Redesigning a two-helix contact surface against a DUF411 domain protein

The target was a DUF411 domain-containing protein from Hyphomicrobiales, belonging to a family named for its lack of an assigned function. The sequence used may be one domain of it.

Target sequence: MKNVQNYLHAALKAKRLTAAAVFMAGSLVITQASADPESTVTVYKTPWCGCCHLWAEAVEQAGYNVTVKDMEDLSGIKKQAGVPAELEGCHTAVMKTGGHTYVLEGHVPLEAMARLADEQPDIRGVAVAGMPMGSLGMGDDPSASYDVDVLPETPSGAPAVFMHMGEGN

The binder was a minibinder of 64 residues, and its starting sequence served as the first parent sequence, meaning the best design so far.

Starting binder sequence: QDRAAAPLAMMRQTADYVRRNPQNRDLLEKFRPITADYFEKTGLLDEEARERLEEFDRLIEENA

This is the structural model for those sequences.
Amino acid sequence: MKNVQNYLHAALKAKRLTAAAVFMAGSLVITQASADPESTVTVYKTPWCGCCHLWAEAVEQAGYNVTVKDMEDLSGIKKQAGVPAELEGCHTAVMKTGGHTYVLEGHVPLEAMARLADEQPDIRGVAVAGMPMGSLGMGDDPSASYDVDVLPETPSGAPAVFMHMGEGN
Amino acid sequence: QDRAAAPLAMMRQTADYVRRNPQNRDLLEKFRPITADYFEKTGLLDEEARERLEEFDRLIEENA
């Protein structure tokens, strides 16, 4: 065990020196386009939800550190997360990124997650209401068009659009 | 038997979804083992649950 830790220390130091010496500018540009590997996503879903499972898999494949927690009743989690009834999706997730915590309600696209990580806005989170055809985990639909809404800090606010997916990009 | 009501309702909604959008029958191929495993592990695999799984199987084959 000690030999493995010493090997990892040496490999990390050598890699940093090489990257700094040769590809400093190129490496900095490339890393900003990638998902943050230290970001974590906890997914609360029912055990029978196939589309929730596919959503969680896609998020993990994109490089997030995903934990899945199966529950047969999500109403308590949705209330604690501040998800209003009109914005409910089939699962509720919590992303921790860059010291911020965001609620991800429903089939939130990877593009919205990346924007949250990059911009770190002062909002509770985002939601995709229902299960739109062609949203992440809901199959393919080239004509898919749906909003990603801001989750308001107070439930009395009018819905605000965080971003739009599909036509007009 | 209210515990099975929510998963059975989701199965009906999923079947209706794929009927309207048959290009996405691959969703049923991925969903079927998840839903079947739930019913098997919980002991809730009754006649209605079997009929809903058979409906998934027909839609997978009909829209292939």

The site on the target ran from a loop holding Pro47, Trp48 and Cys49 into a helix with Gly50, Cys51, His53 and Leu54. Around these lay Glu72, Cys90 and a loop region containing Met131, Met133, Gly137, Met138 and Gly139. It was a largely nonpolar surface, rich in sulfur, with one exposed aromatic ring and one acidic residue. The binder met it with two helices and the loops beside them. Binder residues Ala6, Pro7, Met10, Ile34 and Tyr38 contacted Trp48, Phe31 sat against Gly50, Cys51 and Leu54, and Arg3 paired its charge with Glu72. All structures and binding effects described here were computed from structural models, not measured.

Trial 1 tested p.Pro7Ser/p.Leu27Met, one replacement in each binder helix. Predicted binding was much weaker, and the parent sequence stayed as it was. In the parent, Pro7 lay against target Trp48, and Leu27 against Met138 and Gly139. The variant's complex was not modelled with confidence, so its new contacts could not be read. Serine is smaller and more polar than proline, which may have suited Trp48 less well, but the two replacements were not separated.

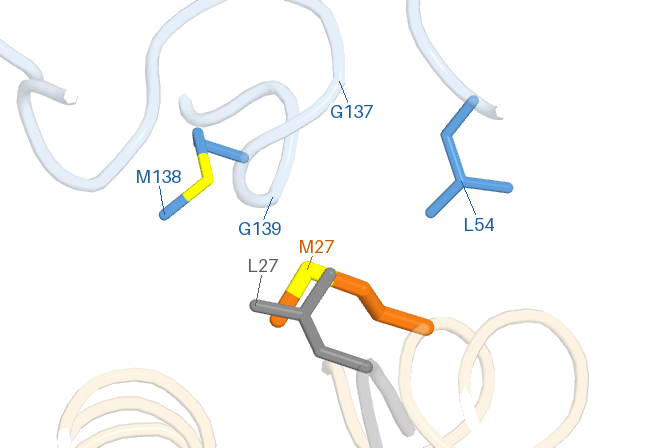
Close-up of p.Leu27Met near target residues Leu54, Gly137, Met138 and Gly139, with the old side chain gray, the new one orange and the target's residues blue. Only one of the repeated predictions is pictured each time, with dashes for its possible hydrogen bonds; the text follows the consensus of the predictions, so the two can differ.

Trial 2 tested p.Leu27Tyr/p.Tyr38Met, both in helix 2. This pair was predicted to impair binding severely and was not kept. Tyr38 had contacted Pro47, Trp48 and Glu72 on the target and hydrogen-bonded to Glu72. Methionine cannot make that side-chain hydrogen bond, a possible part of the loss. Again the model gave no reliable placement, so the contributions of Tyr27 and Met38 remained unknown.

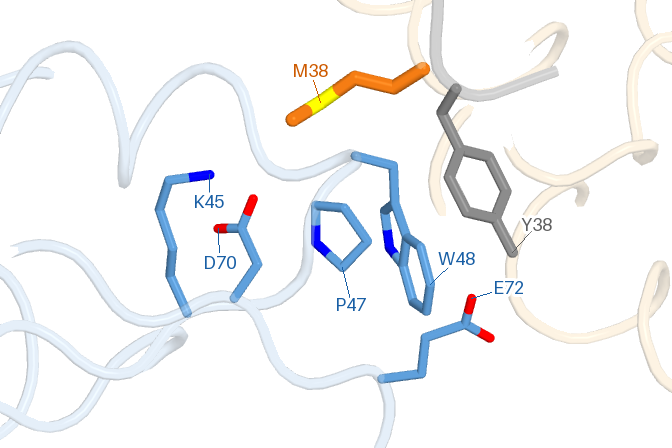
Close-up of p.Tyr38Met, the variant laid onto the earlier design's pose, with target residues Lys45, Pro47, Trp48, Asp70 and Glu72.

Trial 3 tested p.Thr14Phe/p.Tyr38Trp, in helices 1 and 2. Computed binding went up, and both replacements were carried forward. Thr14 had made no steady contact, whereas Phe14 reached target residues Cys51, Met131 and Met138. Trp38 kept the contacts with Pro47, Trp48 and Glu72 but gave up the hydrogen bond to Glu72. Elsewhere, Tyr17 lost contact with Met138, and Asn21 with Met133. The added nonpolar surface probably outweighed these losses, though the pair does not show which replacement mattered more.

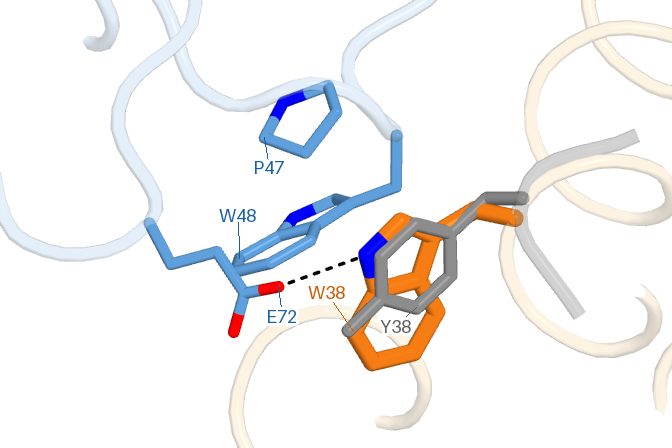
Close-up of p.Tyr38Trp with target residues Pro47, Trp48 and Glu72.

Trial 4 tested p.Arg3Ile/p.Tyr17Ile, the first in the loop before helix 1 and the second within that helix. Predicted affinity decreased, so the parent sequence was retained. Ile3 lost the salt bridge to target Glu72 and made no steady contact. Ile17 held on to Met133 and added Met138. Met10 also gained Cys51, Phe14 gained Leu54, and the side chain of Gln13 hydrogen-bonded to the backbone of Met131, while Leu27 lost Met138. Losing the charge pair is a plausible reason for the decline, but the trial did not isolate it.

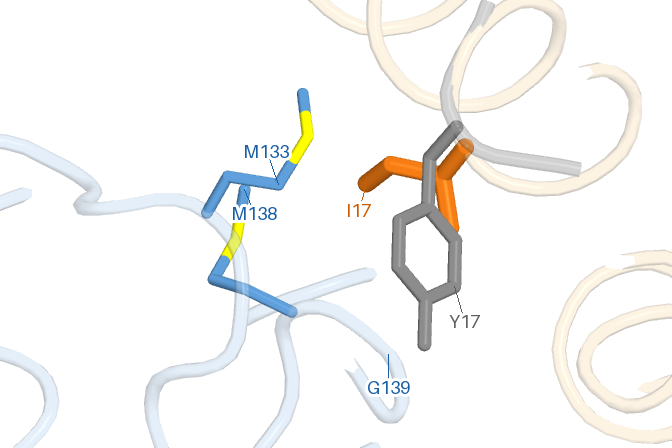
Close-up of p.Tyr17Ile, the old binder laid onto the new pose, with target residues Met133, Met138 and Gly139.

Trial 5 tested p.Arg3Tyr/p.Trp38His. Predicted binding was far weaker, and neither replacement was kept. Arg3 had paired with target Glu72, and Trp38 had covered Pro47, Trp48 and Glu72. Tyrosine lacks arginine's positive charge, and histidine is smaller and more polar than tryptophan, so either change could have contributed. With no trustworthy model of the variant's interface, the balance between them stayed open.

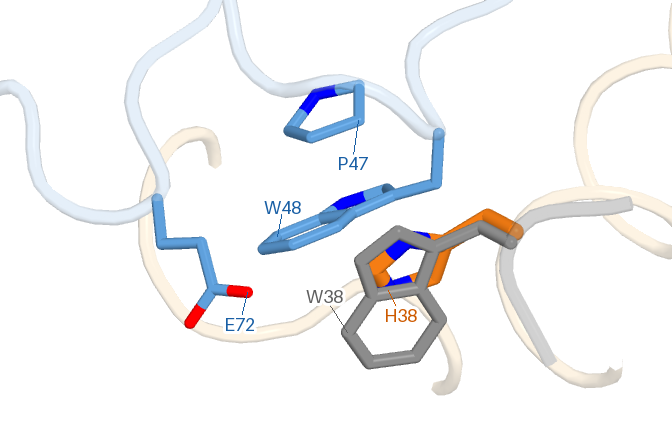
Close-up of p.Trp38His with target residues Pro47, Trp48 and Glu72.

Trial 6 tested p.Thr35Phe alone, in helix 2. It was predicted to improve binding, and Phe35 joined the parent sequence. The side chain of Thr35 had hydrogen-bonded to the backbone of target Trp48; Phe35 instead lay against Trp48 itself. Met10 also picked up a contact with Met131. Here the gain belongs to a single replacement, and aromatic, nonpolar contact with Trp48 probably more than repaid the lost hydrogen bond.

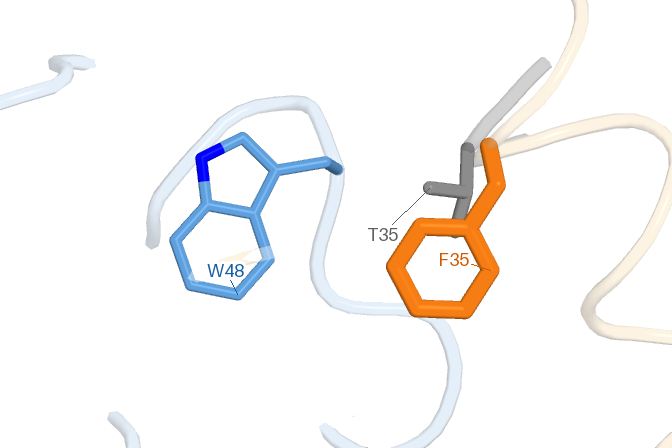
Close-up of p.Thr35Phe with target residue Trp48.

Trial 7 tested p.Met10Phe/p.Tyr17Val, both in helix 1. Computed binding was essentially unchanged, and the parent sequence was kept. Phe10 still touched target Trp48 and Met131 but lost Cys49, while Val17 retained Met133. Asn24 gained Met133, whereas Phe31 lost Leu54 and Trp38 lost Glu72. Both new side chains were nonpolar and preserved much of the local contact, which may be why the overall effect was so small.

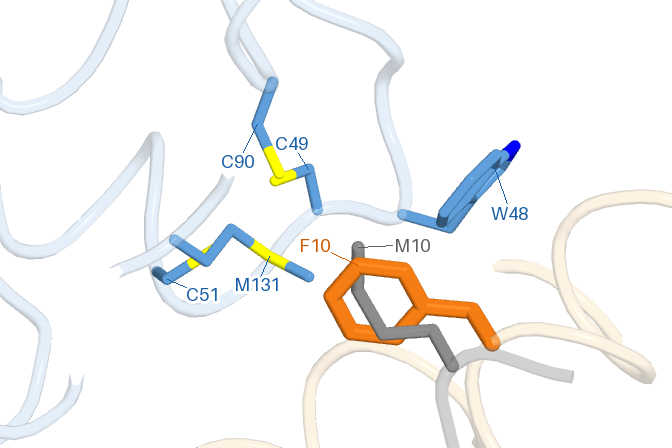
Close-up of p.Met10Phe with target residues Trp48, Cys49, Cys51, Cys90 and Met131.

Trial 8 tested p.Arg3Tyr/p.Ala6Phe. Predicted affinity decreased greatly, and the pair was dropped. In the parent, Arg3 formed a salt bridge with target Glu72, and the small Ala6 sat against Trp48. Tyr3 could not replace the charge, and Phe6 may have been too bulky for the space beside Trp48. The interface could not be modelled dependably, so that remains a guess.

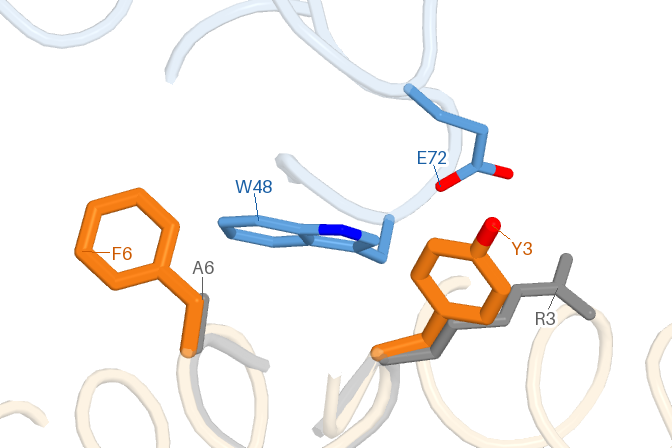
Close-up of p.Ala6Phe and p.Arg3Tyr with target residues Trp48 and Glu72.

Trial 9 tested p.Ala6Asn/p.Tyr17Gly, both in helix 1. The pair was predicted to impair binding badly, leaving the parent sequence in place. Asn6 kept only a marginal contact with target Trp48, and Gly17 lost the contact that Tyr17 had made with Met133. The salt bridge from Arg3 to Glu72 also disappeared. Glycine has no side chain to cover a methionine, a likely contributor, although Asn6 changed at the same time.

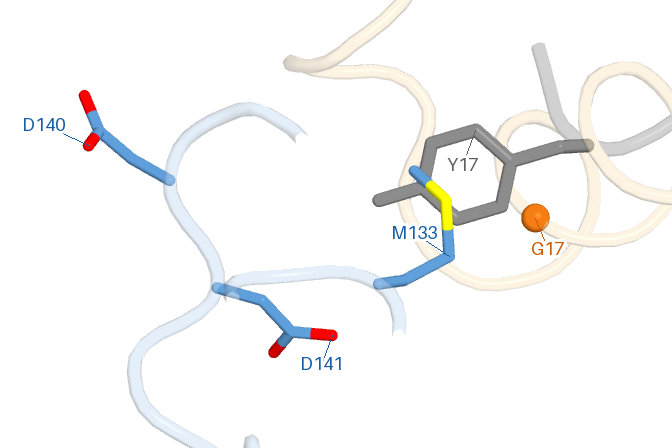
Close-up of p.Tyr17Gly with target residues Met133, Asp140 and Asp141.

Trial 10 tested p.Tyr17Met/p.Arg25Tyr, in helices 1 and 2. Predicted binding was stronger, and both replacements entered the parent sequence. Met17 kept target Met133 and added Met138. Gln13 gained Met131, and both Asn24 and Leu27 gained Met133, while Trp38 lost Glu72. Neither Arg25 nor Tyr25 made a steady target contact. A flexible, nonpolar methionine plausibly suited this methionine-rich patch, but an indirect effect of Tyr25 cannot be excluded.

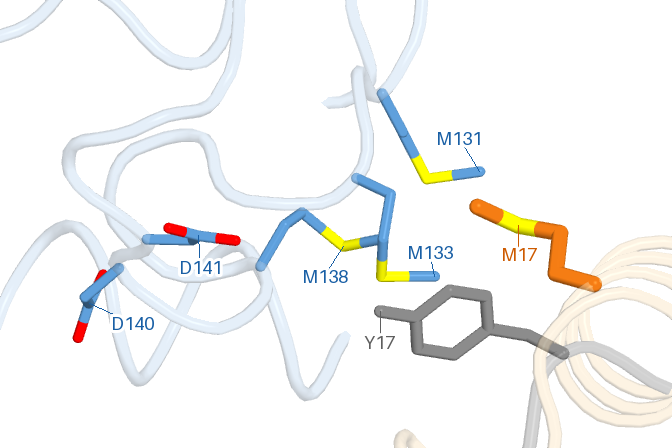
Close-up of p.Tyr17Met with target residues Met131, Met133, Met138, Asp140 and Asp141.

Trial 11 tested p.Asn24Phe/p.Phe31Trp, one in the loop between the helices and the other in helix 2. Computed binding went down steeply, and the parent sequence did not change. Phe24 lost the contact with target Met133. Trp31 kept Cys51 but not Gly50 or Leu54. Phe14 also lost Met138, and Leu27 lost Met133. Tryptophan's greater size may have fitted poorly where phenylalanine had sat, though the damage cannot be divided between the two positions.

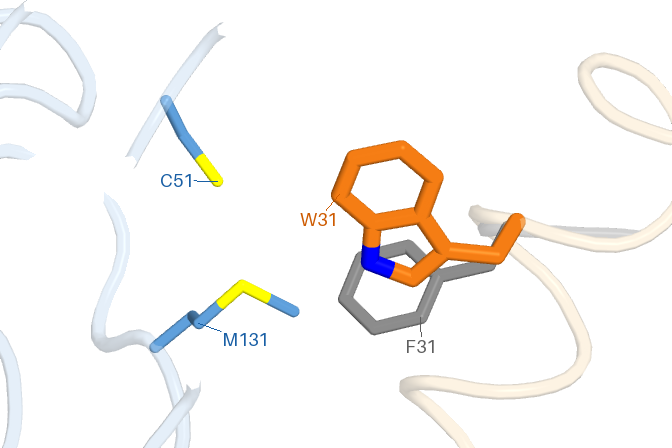
Close-up of p.Phe31Trp, the old binder laid onto the new pose, with target residues Cys51 and Met131.

Trial 12 tested p.Trp38Val alone. Predicted affinity decreased, and Trp38 was retained. Val38 still touched target Pro47 and Trp48, but Lys30 lost Leu54 and Ile34 lost His53. Valine is much smaller than tryptophan and has no aromatic ring, so it probably covered this part of the target less fully, even with the same two neighbors.

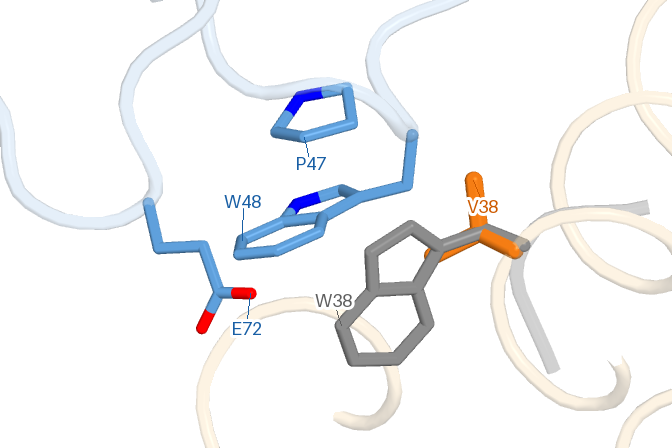
Close-up of p.Trp38Val with target residues Pro47, Trp48 and Glu72.

Trial 13 tested p.Pro7Glu alone, in helix 1. Predicted binding was much weaker, and Pro7 stayed. It had lain against the ring of target Trp48. Glutamate puts a negative charge where a nonpolar side chain had been, which probably suited that neighbor poorly. The variant's complex was too uncertain to show what Glu7 did instead.

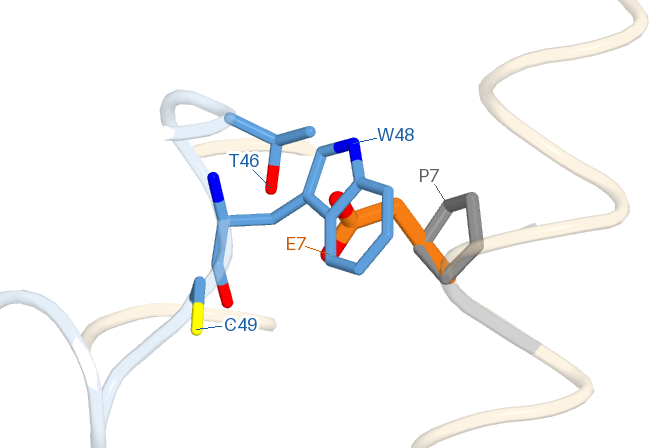
Close-up of p.Pro7Glu, the variant laid onto the earlier design's pose, with target residues Thr46, Trp48 and Cys49.

Trial 14 tested p.Phe31His/p.Phe35Asn, both in helix 2. Computed binding held steady, and the parent sequence was kept. His31 contacted target Cys49 and Gly50, and its side chain hydrogen-bonded to the backbone of Gly50 and Cys51. Asn35 made only slight contact with Trp48. Lys30 gained Gly50 and His53, and the side chain of Asn24 hydrogen-bonded to the backbone of Asp140. The new polar contacts may have offset the lost nonpolar ones.

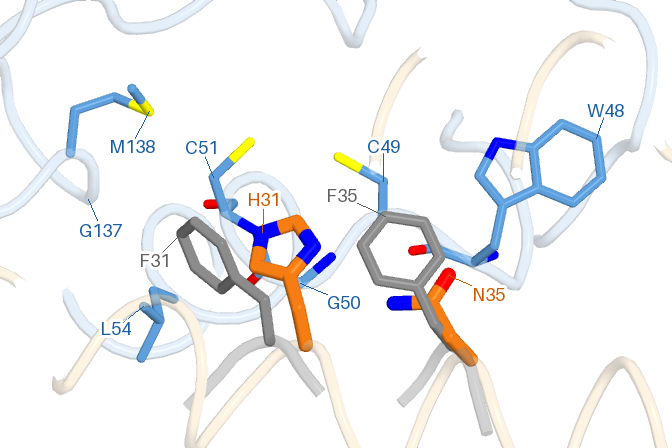
Close-up of p.Phe31His and p.Phe35Asn with target residues Trp48, Cys49, Gly50, Cys51, Leu54, Gly137 and Met138.

Trial 15 tested p.Phe14Ile/p.Phe31His. The pair was predicted to impair binding and was set aside. Ile14 kept only a faint contact with target Met131, losing Cys51 and Met138. His31 touched Gly50 and Cys51, with a side-chain hydrogen bond to the backbone of Cys51. Arg3 gained packing against Glu72, Met17 gained Met131, and Ile34 gained Gly50. The contacts did not settle which replacement caused the decline.

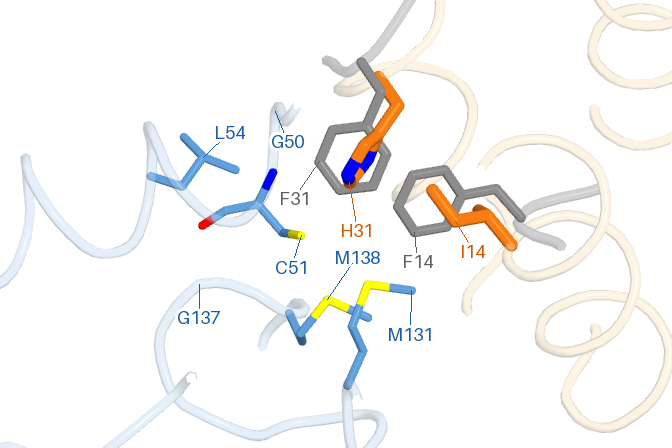
Close-up of p.Phe31His and p.Phe14Ile with target residues Gly50, Cys51, Leu54, Met131, Gly137 and Met138.

Trial 16 tested p.Ala6Glu/p.Phe14Asp, both in helix 1. Predicted binding was about level with the parent sequence, which was left unchanged. Glu6 still lay against target Trp48, but Asp14 made no steady contact, giving up Cys51, Met131 and Met138. The contacts do not explain why so large a local loss left the prediction nearly untouched.

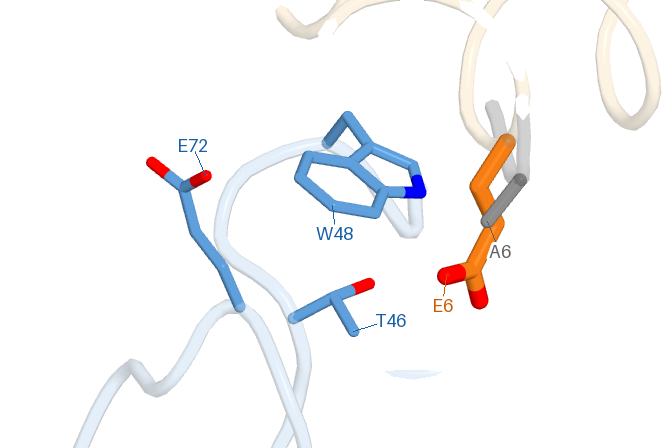
Close-up of p.Ala6Glu with target residues Thr46, Trp48 and Glu72.

The overall best design was therefore the parent sequence established in trial 10. It carried p.Thr14Phe/p.Tyr17Met/p.Arg25Tyr/p.Thr35Phe/p.Tyr38Trp, and its predicted binding was far stronger than that of the starting design.

Final binder sequence: QDRAAAPLAMMRQFADMVRRNPQNYDLLEKFRPIFADWFEKTGLLDEEARERLEEFDRLIEENA

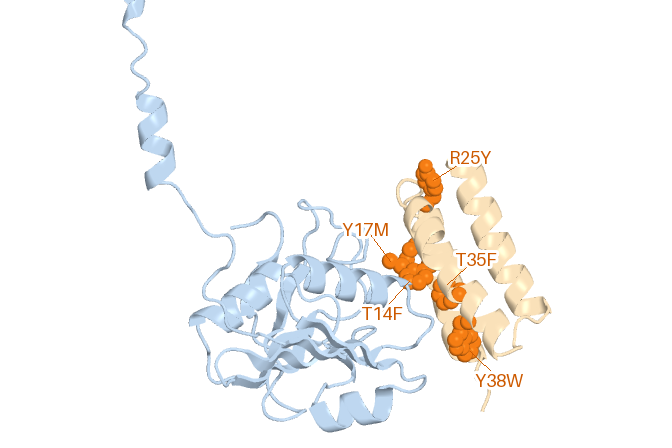
The whole final complex, with the target pale blue, the binder pale orange and the side chains that differ from the start shown as orange spheres.

What the predictions favored was a broad nonpolar surface with a charge at its edge. Around target Trp48, they favored aromatic side chains at binder positions 35 and 38. Phe35 helped on its own, and Trp38 was better than valine in a direct test; methionine and histidine at 38 appeared only in pairs that did far worse. Phe35 was not strictly required, since asparagine there, together with His31, left the prediction unchanged. Pro7 was best kept, and a negative charge there was worth avoiding.

Facing Met133 and Met138, position 17 favored a nonpolar side chain with some reach. Methionine came with a gain, valine with no change, isoleucine with a loss and glycine with a large loss, all in pairs. Leu27, beside the same methionines, was also best left alone, as both pairs that changed it fared far worse.

Other lessons are less certain. Arg3 matched the negative charge of Glu72, and every pair that removed it was predicted to bind more weakly. Ala6 did poorly when replaced by phenylalanine or asparagine, yet glutamate was tolerated alongside Asp14. Phe14 arrived with a gain, but the Asp14 result argues against calling it essential. At position 31, phenylalanine covered Gly50, Cys51 and Leu54; histidine was sometimes tolerated, while tryptophan appeared in a pair that did far worse. For a new binder, the predictions favor keeping Pro7, Leu27 and Arg3, placing large aromatics against Trp48 and a flexible nonpolar side chain near Met133 and Met138, and avoiding side chains that leave those surfaces uncovered.